The target is ribonuclease VapC from Thermoprotei.

Target sequence: MLIESDVLIAHLKTEDRLKEESEKLLLKIAKGELSVIVSREAIHEIYYVLRNMNLSVQEILDKIGALKSIPNIEWIPTTIDIDLLALALMSQYNITSIFDAYHAATCLIYDKEKAIISTDHIYDKIPGIKRIDPKDIV

Starting binder: SRKKQNARLLDKLYDRLKAAEPKTSEQFDEHFKAFVKEQGLDPEDPQDAKTVVELLDAMSGIFGFYYTAKELEELFQETIAVVAQ

The two are predicted to dock like this:
Amino acid sequence: MLIESDVLIAHLKTEDRLKEESEKLLLKIAKGELSVIVSREAIHEIYYVLRNMNLSVQEILDKIGALKSIPNIEWIPTTIDIDLLALALMSQYNITSIFDAYHAATCLIYDKEKAIISTDHIYDKIPGIKRIDPKDIV
Amino acid sequence: SRKKQNARLLDKLYDRLKAAEPKTSEQFDEHFKAFVKEQGLDPEDPQDAKTVVELLDAMSGIFGFYYTAKELEELFQETIAVVAQ
């Protein structure tokens, strides 16, 4: 399964409606009960969010380093095939977020289950992707 | 098994830290060190040292108490030095 940035960002914020679910999900991953992939483009999305919260580059580095320390997460590098598929998905399904498109493209190419853990219903529009709410896993 | 024991340790440590609600890295560190001692983990034993680092990596990531390499070294000087070799 691919874990979407919305879950990771909820974990990193002080207050978020998904905070408890994201913590429980990350605990399952750390225990090895679930192995996940993450798009490396998630780092750019996280950077943008945390900069808008006025975190310094060093503080952002520390938070990303902590996320990386969690075991059983595979960080998938972005390839030209992912780039091309993401843009095709944006065009075909009118996806306005480039990050959503990159999560979907990475999932379709690299995830065996073709499943995305997210609360964002945009993924329901993409044939071949199964969206799973974090509440249904924890 | 070692894998099943580590999962149980992670559950126990998570419950301890969730109940304690540490507000600073120092408070997190105090609870973490107390947990390691309570479980009888020996930092000089290579397998226990690996377990301690795995617990720390997971819980620091989950609770958001981020450590630089220097802070990790100061926190568990012998354990980090053994694993870092």

Every structure and every effect on binding described here is a computed prediction, not a measurement.

## Isoleucine at 68

The binder's Thr68, in a loop, grazes the target's Asp62. What does isoleucine in place of Thr68 do?

It is predicted to be tolerated, and the starting design remains the incumbent, the best so far. Ile68 rests against target Asp62 and Gly65, but binder Gly61 loses a backbone hydrogen bond to target His11, perhaps offsetting the gain.

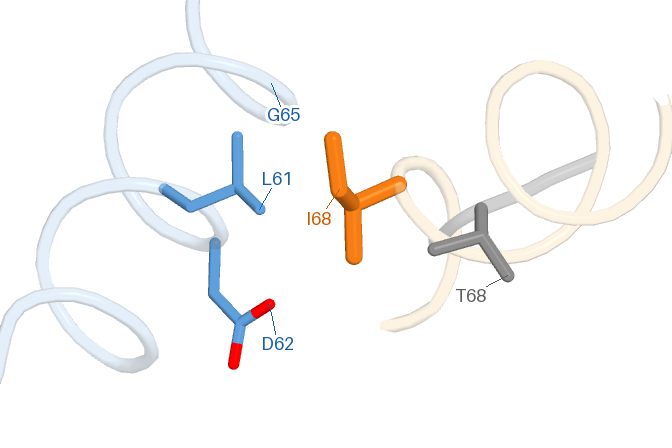
Isoleucine (orange) in place of Thr68 (gray, overlaid on the new pose), with target Leu61, Asp62 and Gly65 in blue. Throughout, dashed lines are the polar contacts of just the one model drawn; the description keeps to bonds found in a majority of the models.

## Aspartate at 7

Ala7, in the binder's first helix, lies against target Lys31. Does aspartate in place of Ala7 help?

Predicted affinity is about the same, so alanine stays. Asp7 still meets Lys31 but also sits near target Glu33, so attraction and repulsion may cancel.

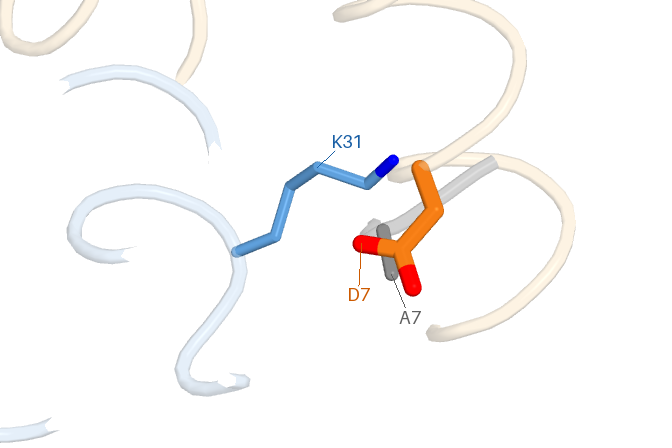
Aspartate in place of Ala7, with target Lys31.

## Tyrosine at 54

Glu54, in the binder's third helix, has no lasting contact with the target. What about tyrosine in place of Glu54?

This is predicted to boost binding, and the mutant becomes the incumbent. Tyr54 hydrogen-bonds to the backbone of target Ala30 and, together with binder Ala58, leans on target Pro71. Either these contacts or the removal of a negative charge could be responsible.

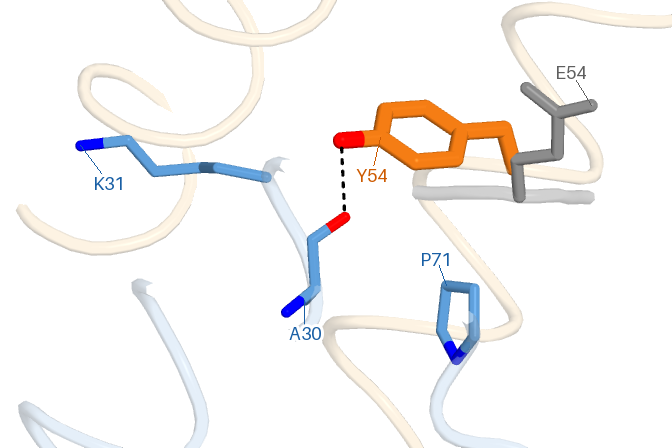
Tyrosine in place of Glu54, with target Ala30, Lys31 and Pro71.

## Threonine at 18

Binder Lys18, in the first helix, forms a salt bridge with target Glu23. How does threonine in place of Lys18 fare?

The modelled interaction gets weaker, and lysine is kept. Thr18 has no stable partner on the target. It is short and uncharged, so the lost salt bridge is the likely cause.

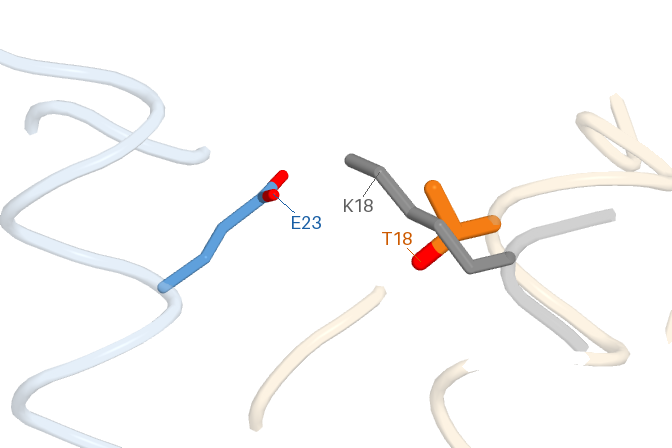
Threonine in place of Lys18, with target Glu23.

## Phenylalanine at 64

Gly64, in a binder loop, only brushes target Ala66. What comes of phenylalanine in place of Gly64?

The calculation shows no real preference, and the incumbent stands. The ring lies against target His11, Leu12, Lys63 and Ala66, while binder Tyr66 leaves target Asp62. Extra contact does not by itself raise predicted affinity.

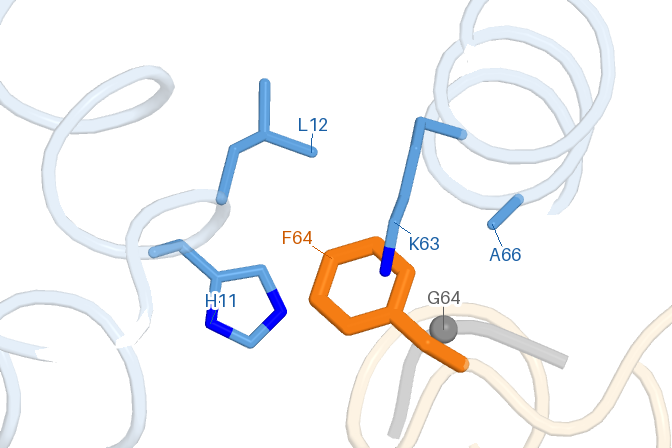
Phenylalanine in place of Gly64, with target His11, Leu12, Lys63 and Ala66.

## Glutamine at 61

Binder Gly61, in the third helix, lightly touches target His11, Ala66, Ser69 and Ile70. What happens with glutamine in place of Gly61?

It is predicted to be severely damaging, so glycine stays. The binder can no longer be placed reliably on the target. Glycine probably lets the helix approach too closely for a long side chain to fit.

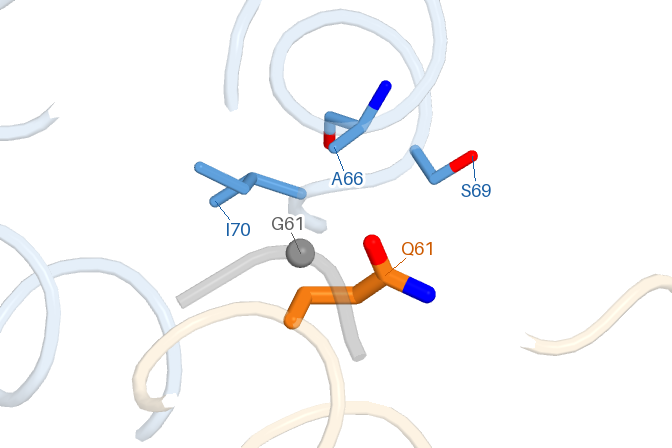
Glutamine in place of Gly61, with target Ala66, Ser69 and Ile70.

## Lysine at 7

Does lysine in place of Ala7, where the binder meets target Lys31, make a difference?

Predicted binding hardly moves, and the mutation is not kept. Lys7 preserves the contact with Lys31. Since aspartate is also tolerated, charge seems to matter little here.

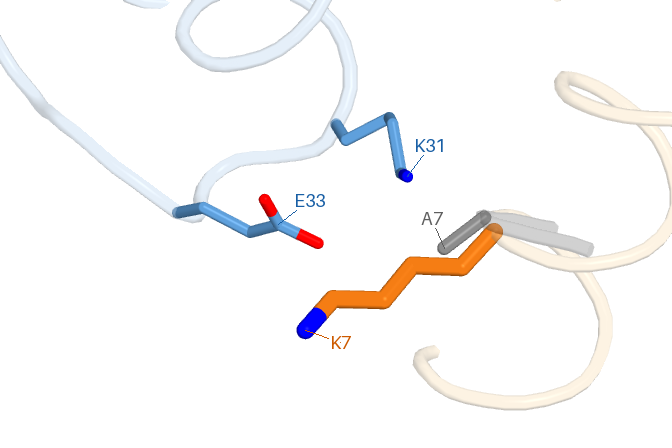
Lysine in place of Ala7, with target Lys31 and Glu33.

## Alanine at 61

Alanine in place of Gly61 adds just a methyl group where the binder skims target His11, Ala66, Ser69 and Ile70. What is the effect?

Predicted affinity decreases, and the incumbent is unchanged. Ala61 presses on Ala66 and Ile70 and makes a backbone hydrogen bond to His11. Even a methyl group may crowd this spot.

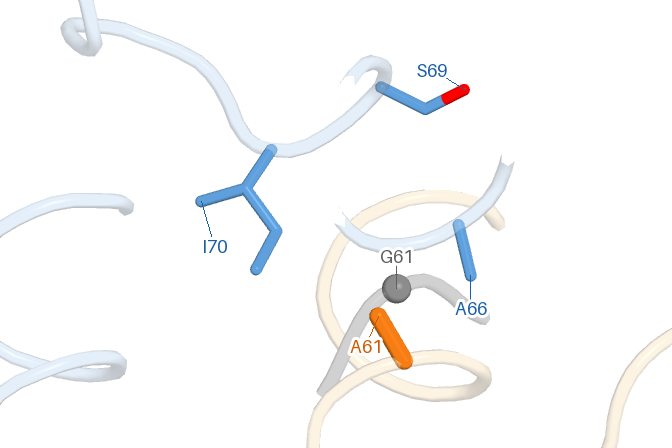
Alanine in place of Gly61, with target Ala66, Ser69 and Ile70.

## Valine at 62

Binder Ile62, in the third helix, nestles against target Glu23, Leu26 and Leu27, with a backbone hydrogen bond to target His11. How does valine in place of Ile62 compare?

The calculation disfavors it, so isoleucine remains. Val62 keeps the hydrogen bond and the Leu26 contact but falls short of Glu23 and Leu27. With one carbon fewer, it probably covers this largely hydrophobic patch less well.

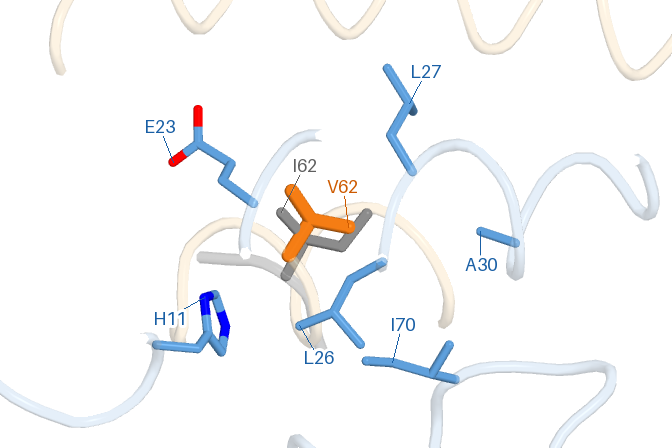
Valine in place of Ile62, with target His11, Glu23, Leu26 and Leu27.

## Asparagine at 57

Binder Asp57, in the third helix, makes a backbone hydrogen bond to target Ser69. What does asparagine in place of Asp57 change?

The modelled interaction gets stronger, and Asn57 joins Tyr54 in the incumbent. It keeps the hydrogen bond and also settles against Ser69. The two side chains are similar in shape, so losing the negative charge may be what helps.

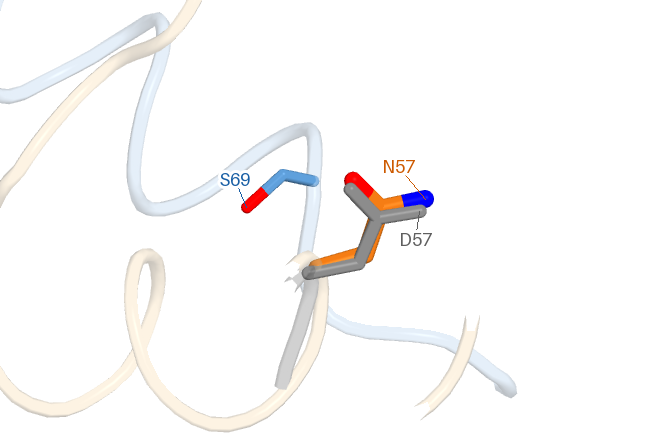
Asparagine in place of Asp57, with target Ser69.

## Lysine at 10

Leu10, in the binder's first helix, sits against target Leu27, Ala30 and Lys31. What follows from lysine in place of Leu10?

Predicted affinity decreases sharply, and leucine is retained. No dependable bound arrangement emerges. The likely problem is that a charge lands on a mostly nonpolar surface, beside the target's own positive Lys31.

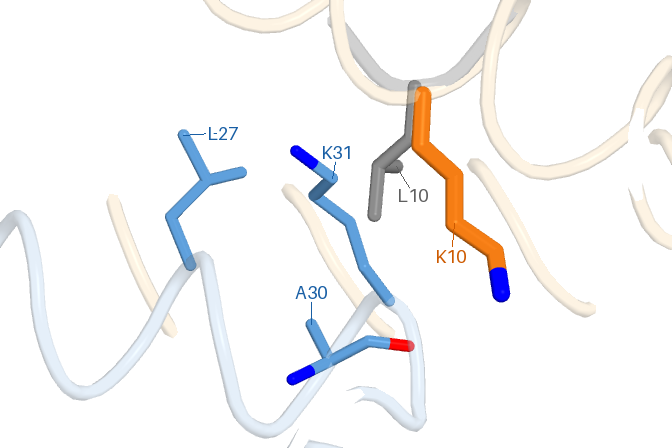
Lysine in place of Leu10, overlaid on the incumbent's pose, with target Leu27, Ala30 and Lys31.

## Glutamate at 54

Binder Tyr54 hydrogen-bonds to the backbone of target Ala30 and touches target Pro71. With Asn57 now in the binder, what does glutamate in place of Tyr54 do?

The reversal is predicted to be tolerated, though the incumbent keeps tyrosine. Glu54 gives up these contacts, so they appear dispensable here. Perhaps the earlier gain came from reducing negative charge on this helix, which Asn57 now also does.

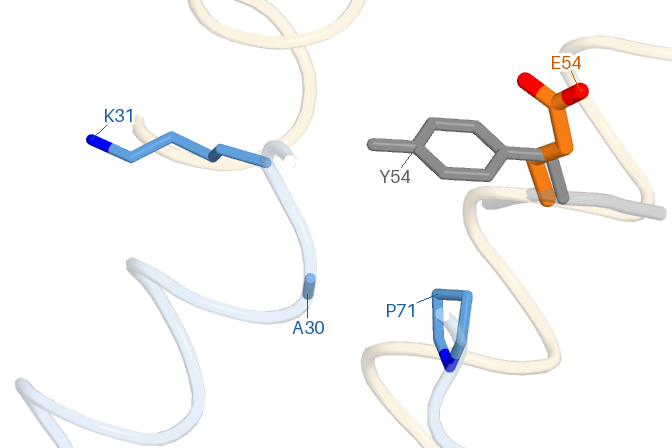
Glutamate in place of Tyr54, with target Ala30, Lys31 and Pro71.

## Valine at 60

Binder Ser60, in the third helix, makes glancing contact with target Ala66 and Ser69. Does valine in place of Ser60 matter?

The modelled interaction is essentially unchanged, and serine stays. Val60 rests on Ala66, and binder Phe65 reaches target Lys63, while binder Tyr66 parts from target Asp62. This may amount to an even trade.

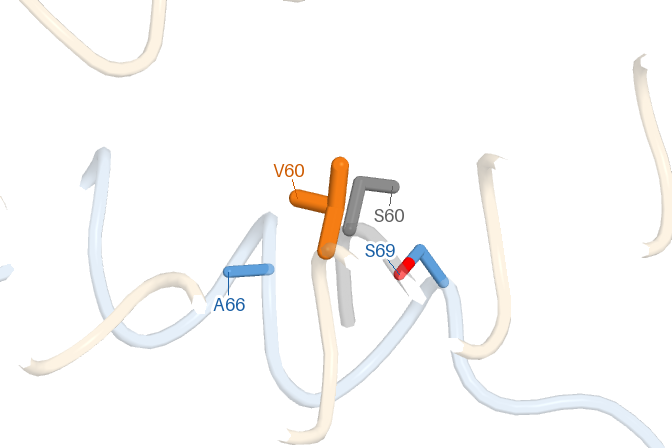
Valine in place of Ser60, with target Ala66 and Ser69.

## Lysine at 72

Leu72, in the binder's fourth helix, does not consistently touch the target. How does lysine in place of Leu72 perform?

It is predicted to be highly advantageous, and this mutant takes over as incumbent. Lys72 only grazes target Ser69, and binder Ile62 loses touch with target Glu23, so the contacts do not explain the gain. Longer-range attraction to acidic target residues is one possibility.

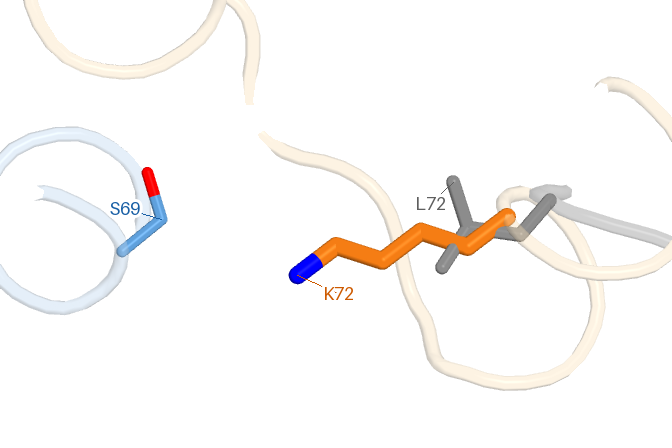
Lysine in place of Leu72, with target Ser69.

## Phenylalanine at 60

What about phenylalanine in place of Ser60, where the binder still brushes target Ala66 and Ser69?

It is strongly disfavored by the calculation and is not carried forward. Phe60 touches those residues no more than serine does. New hydrogen bonds appear elsewhere, but binder Ile62 leaves target Leu26, and binder Tyr66 leaves target Asp62 and Gly65. The ring may displace its neighbors more than the smaller valine does.

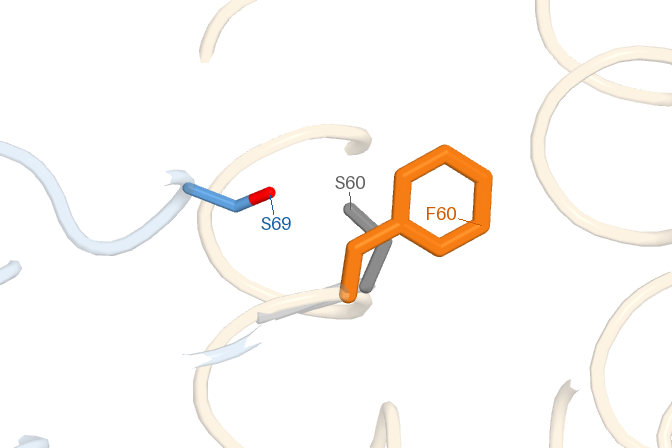
Phenylalanine in place of Ser60, with target Ser69.

## Isoleucine at 61

The incumbent's Gly61 now makes a backbone hydrogen bond to target Ser69. What does isoleucine in place of Gly61 bring?

It is predicted to diminish binding greatly, so the incumbent holds. Ile61 contacts target Ala66 and Ile70, with a backbone hydrogen bond to target His11. However, binder Asn57 loses its bond to Ser69, and binder Leu10 lifts off target Leu27, suggesting that the bulk shifts the binder out of position.

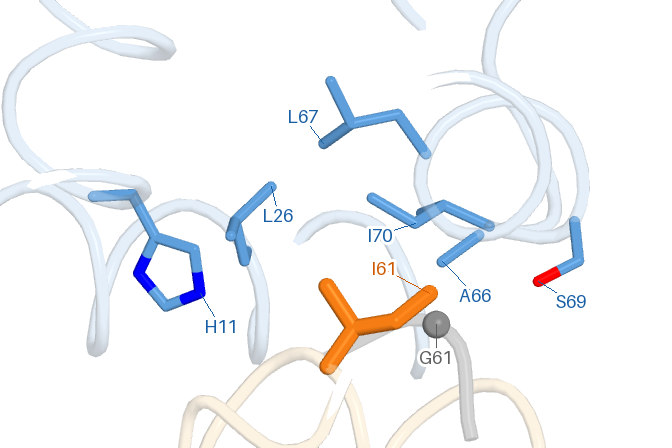
Isoleucine in place of Gly61, with target His11, Ala66, Ser69 and Ile70.

## Valine at 61

Gly61 still links the binder's backbone to target Ser69. How does valine in place of Gly61 turn out?

The modelled interaction gets weaker, and glycine again remains. Val61 makes the same contacts as isoleucine, and binder Asn57 and Leu10 suffer the same losses. The milder penalty fits a crowding effect that grows with side-chain size.

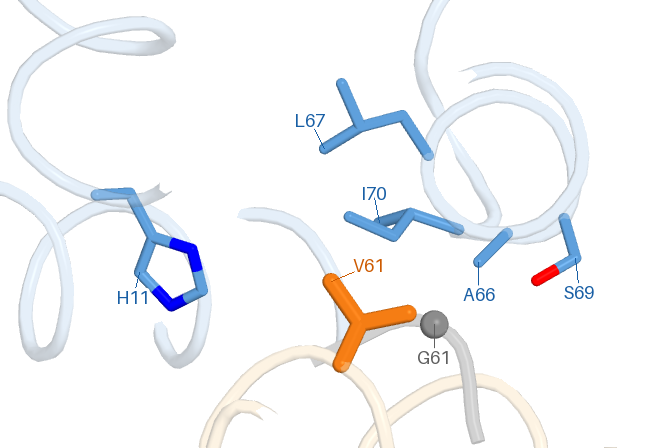
Valine in place of Gly61, with target His11, Ala66, Ser69 and Ile70.

## Tryptophan at 7

Binder Ala7 still lies against target Lys31. What is the result of tryptophan in place of Ala7?

It is predicted to be damaging, and alanine is kept. Trp7 hydrogen-bonds to the backbone of Lys31 and touches both that residue and target Glu33, but binder Asp11 no longer lies snugly against Lys31. The large ring may disturb that pairing, although Asp7 loses the same contact without penalty, so the cause is uncertain.

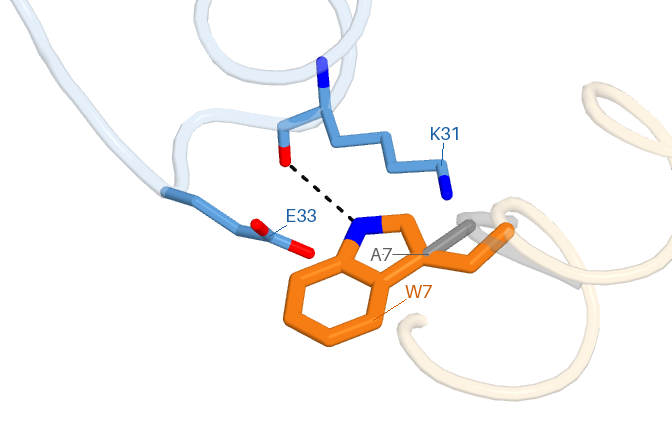
Tryptophan in place of Ala7, with target Lys31 and Glu33.

## Which design ranks highest?

The best design has tyrosine in place of Glu54, asparagine in place of Asp57 and lysine in place of Leu72. The calculation favors it far above the starting binder and models its interface with confidence.

Final binder: SRKKQNARLLDKLYDRLKAAEPKTSEQFDEHFKAFVKEQGLDPEDPQDAKTVVYLLNAMSGIFGFYYTAKEKEELFQETIAVVAQ

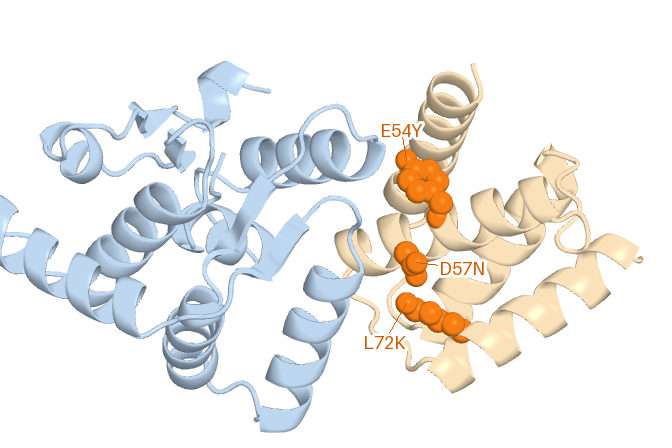
The final complex, with the target pale blue, the binder pale orange and binder Tyr54, Asn57 and Lys72 as orange spheres.

## What does this target want from a binder?

The predictions favor hydrophobic cover for target Leu26, Leu27 and Ala30, supplied by binder Leu10 and Ile62. Next to these, they favor glycine at binder position 61, where the helix passes close to target Ala66, Ser69 and Ile70. Salt bridges flank the patch, from binder Lys18 to target Glu23 and from binder Asp11 to target Lys31. Binder Tyr14 and Tyr66 also line the interface, though they, like Asp11, are untested.

Toward the edges, the predictions favor a less negative binder, with neutral Asn57 and especially positive Lys72. Tyr54 is favored too, but matters little once Asn57 is present. Binder positions 64 and 68 accept the larger hydrophobic residues tried, and position 7 accepts either charge, all without benefit.

The calculations argue against adding a side chain at binder position 61, putting lysine at 10, shortening Ile62, giving up the Lys18 salt bridge, or placing a bulky aromatic ring at 7 or 60.